The target is a reactive intermediate/imine deaminase from unclassified Syntrophobacteraceae.

Target sequence: MGLVSVQTQRAPAAVGPYSRAIQAGPWLFVSGQIGLQPGAADLVSADFSAQTRQVLANLGAILADSGYALTDVVAVDAFLMDLGRFAVFNEIYAAFFGDHRPARAAVEVKALPKGAQIEIKCVAYRA

Starting nanobody, numbered sequentially along the chain: EVQLVESGGGLVQAGGSLRLSCVASGITLSLGAMAWYRQPPGNERDWVATIIGSSTDYADSVKGRFTVSRDNAKNTLYLQMNSLEPEDTATYYCWDFRYGIWGQGTLVTVSS

Computed backbone of the complex, before any changes:
Amino acid sequence: MGLVSVQTQRAPAAVGPYSRAIQAGPWLFVSGQIGLQPGAADLVSADFSAQTRQVLANLGAILADSGYALTDVVAVDAFLMDLGRFAVFNEIYAAFFGDHRPARAAVEVKALPKGAQIEIKCVAYRA
Amino acid sequence: EVQLVESGGGLVQAGGSLRLSCVASGITLSLGAMAWYRQPPGNERDWVATIIGSSTDYADSVKGRFTVSRDNAKNTLYLQMNSLEPEDTATYYCWDFRYGIWGQGTLVTVSS
Repeated sequence: MGLVSVQTQRAPAAVGPYSRAIQAGPWLFVSGQIGLQPGAADLVSADFSAQTRQVLANLGAILADSGYALTDVVAVDAFLMDLGRFAVFNEIYAAFFGDHRPARAAVEVKALPKGAQIEIKCVAYRA
Repeated sequence: EVQLVESGGGLVQAGGSLRLSCVASGITLSLGAMAWYRQPPGNERDWVATIIGSSTDYADSVKGRFTVSRDNAKNTLYLQMNSLEPEDTATYYCWDFRYGIWGQGTLVTVSS
């Protein structure tokens, strides 16, 4: 069983010694995304909502380039700098996933790369 | 089967406007996140804009000139393009994040 790294131009390139995603058989493990625009070194904005939308768009692009739909996502981990923004996060998250409801954790963290306000990681499965 | 069909492209002079449409068929119970991309001749596809719910985000190159909207009753995504420049010449594609599908594209040519 081989591992395959995923490449895409529709999401930011990896900025360190890791893959954007690894496919292991039917499983896809997507690295945590922060709110960088594709091709940009910086966050899309200081605004939490804008970062959240960009993070989700980046995840979606990686999934699509790997041959996975959002409905294949089974688990989501969200890392927020401030859980006081959880309701805003939920609203944007729900608009993105529609009726699909992956298993999810959301936690408050002390810091994120590049001073980001949110990072989201996910796992997808397609038999 | 879910399909996306773009239309509204054509030849327009610099400074002009066009409105592109992307009609989804094959039924989506709710509209999720969608995007517009464009592929200039001989180049890779570039991100143009994303809509999640009612919120929109734009690439710097089009911000202030392009507006994304959608009409859920018509199952249609729109791209209003104003103040067009020759650099906007490209085939424009809509993209649905949920199903991971592209439309066929609609060509926009902006002449001097």

Every structure and every effect on binding described here comes from computation rather than experiment.

The first candidate carries A33G, in the nanobody's CDR1, and ranks lower than the starting design. Ala33 rests its methyl group against the target's Phe96. Glycine has no side chain to offer that ring, and the candidate cannot be placed on the target with confidence, so this small hydrophobic contact may matter.

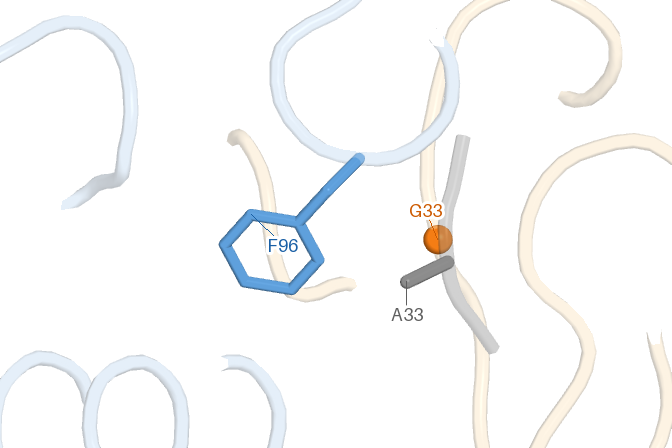
A33G beside the target's Phe96, with the old side chain in gray, the new one in orange and target residues in blue. The close-ups each come from a single predicted structure, whose polar contacts are dashed; only those that persist from model to model count as bonds in the text.

Pairing S55H with D57P in CDR2 is expected to reduce affinity. In the starting design, Ser55 and Asp57 both lie against the target's Arg53, and Asp57 forms a salt bridge with it. Proline removes the negative charge and constrains the backbone, while histidine adds bulk. No reliable binding pose emerges, and either mutation could be responsible.

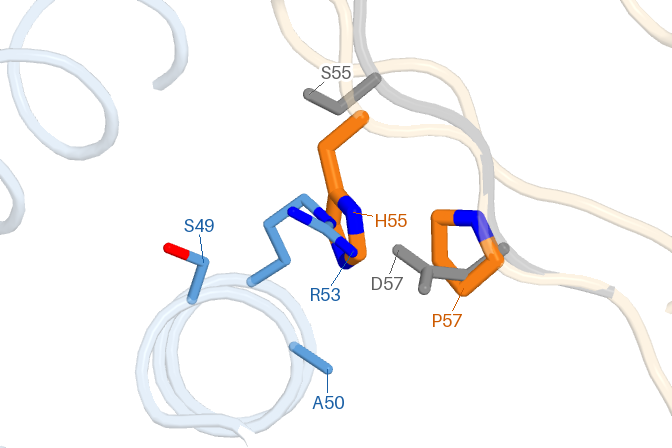
S55H and D57P laid onto the earlier design's pose, near the target's Ser49, Ala50 and Arg53.

With S55G and D57E at the same positions, the candidate ranks far higher than the start. Gly55 only grazes the target's Arg53. Glu57, one carbon longer than aspartate, keeps the salt bridge and packing with Arg53 and also reaches the target's Ala50. Elsewhere, the nanobody's Arg98 loses its backbone hydrogen bond to the target's Leu70. Longer reach at 57 and a more flexible backbone at 55 could both help, though their effects cannot be separated here. This candidate becomes the current lead.

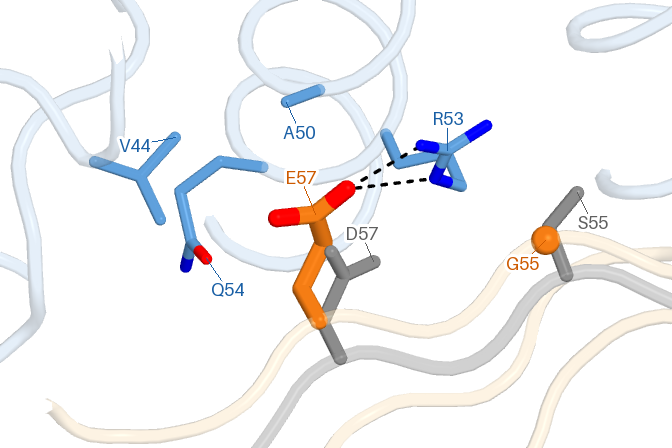
S55G and D57E with the target's Val44, Ala50, Arg53 and Gln54.

Y99H, in CDR3, is expected to enhance affinity over the current lead. Neither tyrosine nor histidine makes lasting contact with the target, but the neighboring Arg98 gains a hydrogen bond to the backbone of the target's Phe96. The benefit may therefore be indirect, coming from how the loop presents that arginine. His99 is carried forward.

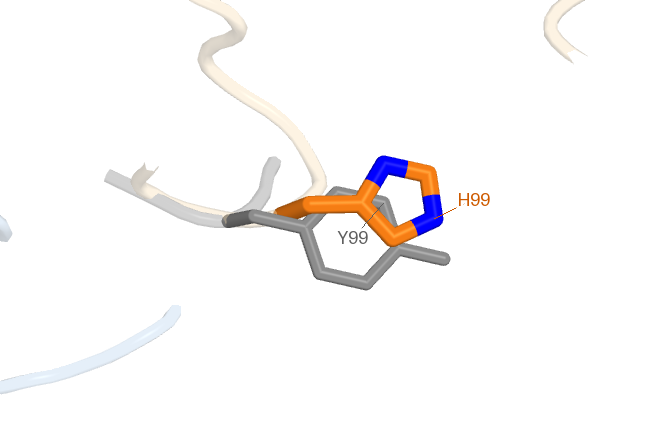
Y99H, with no target residue close enough to be drawn.

The next candidate tries I52F in CDR2 and ranks far lower than the current lead. Ile52 nestles against the target's Arg53, Ala95 and Phe96, where two helices run close together. Phenylalanine is also hydrophobic, but it is larger and flat, and the prediction finds no dependable pose for it. The site probably suits a compact, branched shape better than a ring.

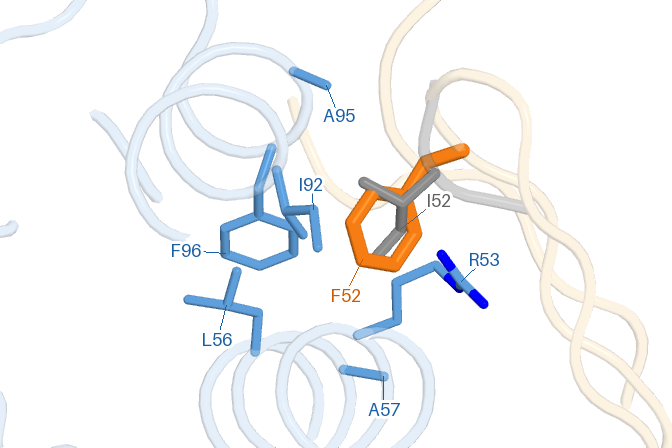
I52F among the target's Arg53, Leu56, Ala57, Ile92, Ala95 and Phe96.

G55Q is expected to reduce affinity sharply. Glutamine packs against the target's Arg53, which glycine hardly reaches, so the extra contact does not explain the result. Glycine can adopt backbone angles that are costly for other residues, and this CDR2 turn may benefit from that freedom.

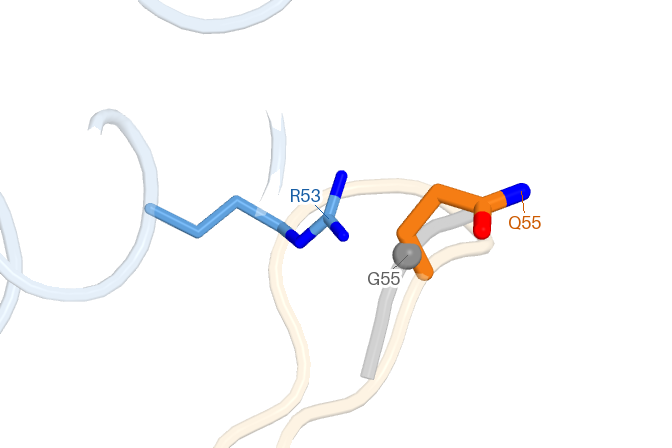
G55Q next to the target's Arg53.

Reversing a charge with E57K gives a candidate that ranks far lower. Glu57 lies against the target's Ala50 and forms the salt bridge with Arg53. Lysine would put a positive charge beside that arginine, likely turning attraction into repulsion, and the modelled complex no longer settles into a trustworthy arrangement.

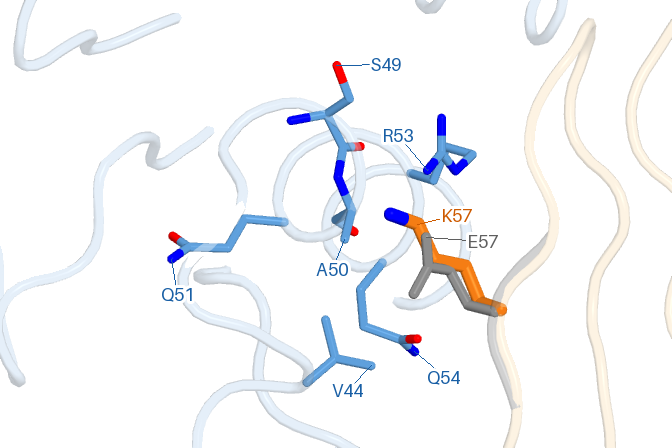
E57K laid onto the earlier design's pose, with the target's Val44, Ser49, Ala50, Gln51, Arg53 and Gln54.

G55Y is expected to reduce affinity by a wide margin. It puts a large aromatic ring where glycine just brushes the target's Arg53, and leaves the binding pose uncertain. Together with the glutamine result, this suggests that position 55 needs either minimal bulk or glycine's flexibility.

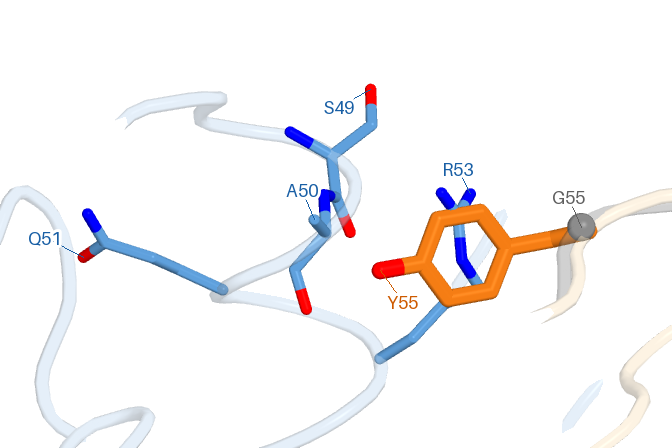
G55Y laid onto the earlier design's pose, near the target's Ser49, Ala50, Gln51 and Arg53.

In CDR3, R98V ranks far lower than the current lead. Arg98 hydrogen bonds to the backbone of the target's Ala95 and Phe96. These residues sit at the end of a helix, where exposed carbonyl oxygens typically make good partners for a long, positively charged donor. Valine's short side chain cannot form such bonds and makes only glancing contact with the target's Ala69, Leu70 and Phe96, which probably accounts for the drop.

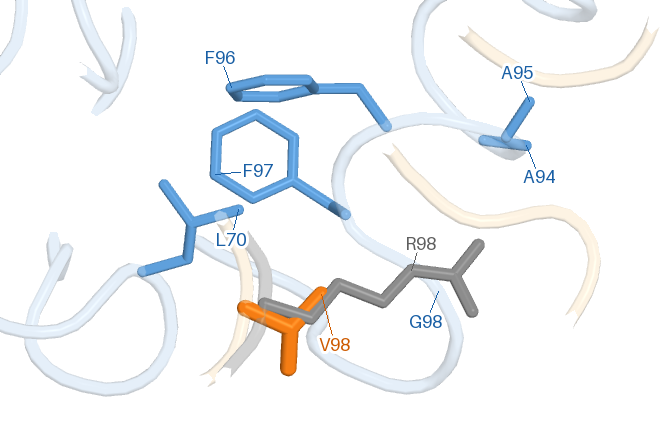
R98V with the target's Leu70, Ala94, Ala95, Phe96, Phe97 and Gly98.

Further along the same loop, G100S is expected to enhance affinity. Gly100 has no persistent contact with the target, whereas serine lightly touches the target's Tyr68 and Ala69. That is little to explain a gain, and serine may also help by making CDR3 less floppy. The Ser100 candidate takes over as the current lead.

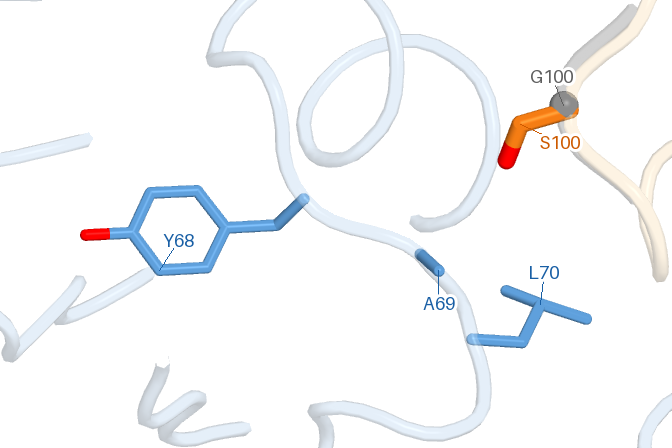
G100S near the target's Tyr68, Ala69 and Leu70.

A candidate combining T50I and I52Y in CDR2 ranks far lower. In the current lead, Thr50 skims the target's Ala57, and Ile52 fits against Arg53, Ala95 and Phe96 of the target. With both mutations, no convincing pose is found. Tyrosine may crowd the site as phenylalanine seemed to, but the larger, nonpolar isoleucine at 50 could also contribute.

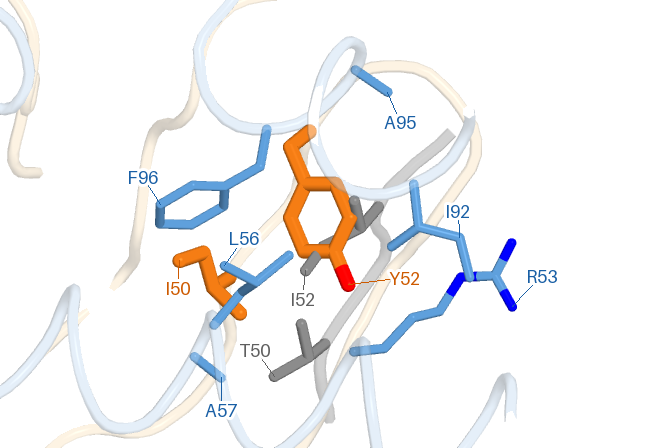
T50I and I52Y among the target's Arg53, Leu56, Ala57, Ile92, Ala95 and Phe96.

A33G, now made in the current lead, again ranks lower. This time the complex can be modelled, and Gly33 keeps no regular contact with the target where Ala33 meets the target's Phe96. The same result in two backgrounds supports the idea that this methyl group fills a useful space.

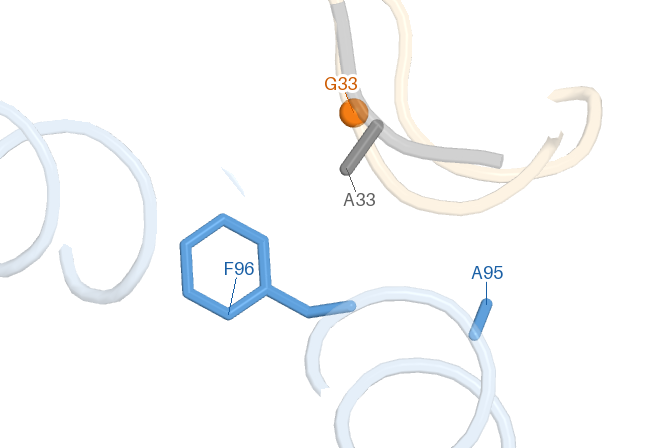
A33G beside the target's Ala95 and Phe96.

G32W in CDR1 together with Y58N in CDR2 is expected to leave affinity about the same. Tryptophan, for all its size, touches the target's Ala95 as faintly as glycine does, while asparagine gives up the tyrosine's marginal contact with the target's Gln37. Both positions appear peripheral, although opposing effects could be cancelling out. The current lead stays as it is.

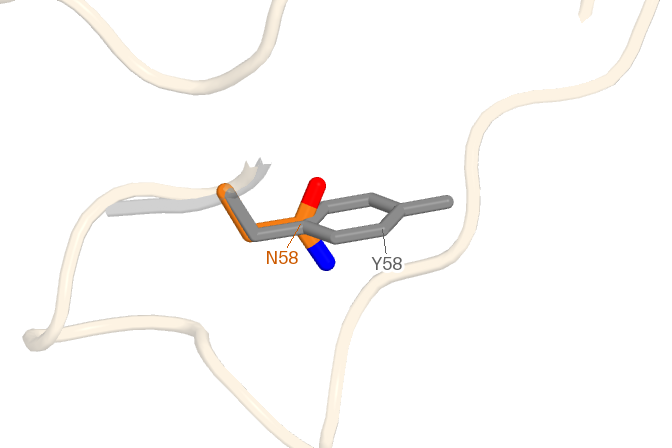
Y58N, with no target residue close enough to be drawn.

With F97I in CDR3, the candidate ranks lower. The nanobody's Phe97 spreads across the target's Ala57, Gly60 and Phe96, where small residues leave room for a ring to lie close to the helix. Isoleucine keeps Gly60 and Phe96 but loses Ala57.

Other contacts shift as well. The nanobody's Trp95 packs against the target's Ala61, and its Tyr37 hydrogen bonds to the backbone of the target's Arg10, but its Arg45 comes close to the like charge of Arg10. Reduced coverage of the helix, perhaps along with that repulsion, seems to outweigh the additions.

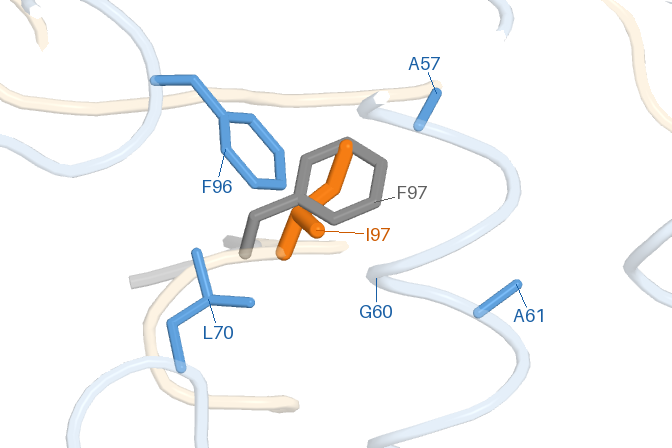
F97I with the target's Ala57, Gly60, Ala61, Leu70 and Phe96.

G53A adds one methyl group to CDR2 and is expected to reduce affinity greatly. Glycine and alanine both make only slight contact with the target's Ala95, so the contacts offer no explanation. As at position 55, the loop may need a backbone shape that glycine adopts most easily.

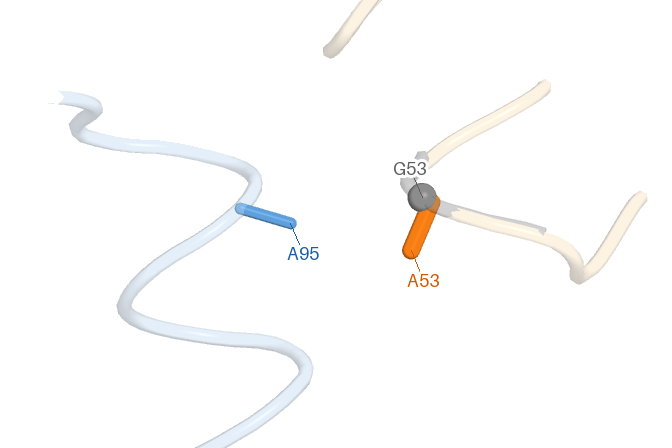
G53A next to the target's Ala95.

T50N, also in CDR2, ranks higher than the current lead. Where threonine just grazes the target's Ala57, asparagine forms a hydrogen bond with the target's Gln54, a natural pairing because each amide can both donate and accept. The nanobody's Glu57 also gains packing against the target's Val44. The new polar contact plausibly drives the improvement, and Asn50 is kept.

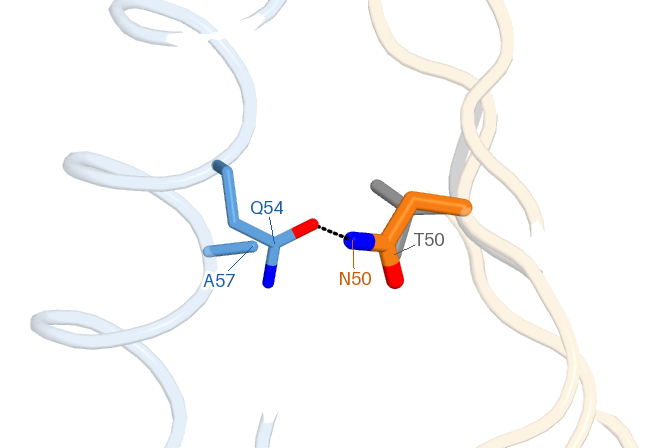
T50N with the target's Gln54 and Ala57.

That candidate is the best design overall. It carries T50N, S55G, D57E, Y99H and G100S, ranks far higher than the starting nanobody, and has a confidently predicted interface.

Final sequence: EVQLVESGGGLVQAGGSLRLSCVASGITLSLGAMAWYRQPPGNERDWVANIIGSGTEYADSVKGRFTVSRDNAKNTLYLQMNSLEPEDTATYYCWDFRHSIWGQGTLVTVSS

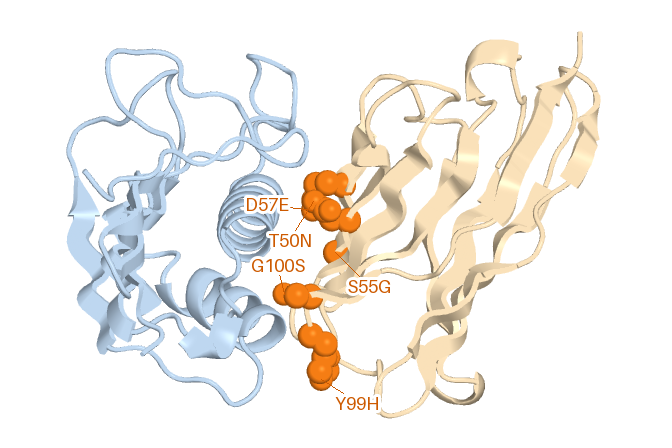
The final complex, with the target in pale blue, the nanobody in pale orange and the side chains that differ from the start as orange spheres.

The predictions favor a binder that surrounds the target's Phe96 with well-fitted hydrophobic groups: alanine at nanobody position 33, a branched isoleucine at 52, and phenylalanine at 97, which also covers the target's Ala57 and Gly60. Around that core, they favor polar partners matched to the target. These are an acidic residue at 57 for Arg53, asparagine at 50 for Gln54, and arginine at 98 for the backbone of Ala95 and Phe96.

Glycine is preferred at nanobody positions 53 and 55, and histidine at 99 and serine at 100 help despite little or no direct contact. In the final model the framework extends the interface, with Tyr37, Trp95 and Trp102 against the target's Arg10, Trp47 against its Gln37, Pro38 and Gln54, and hydrogen bonds from Glu44 and Asp60 to its Gln9 and Gln37, respectively. None of these nanobody residues is mutated in any candidate, so their individual importance is untested.

The predictions argue against a positive charge facing the target's Arg53, an aromatic ring at nanobody position 52, added side chains at the CDR2 glycines, and trimming the residues at 33, 97 or 98.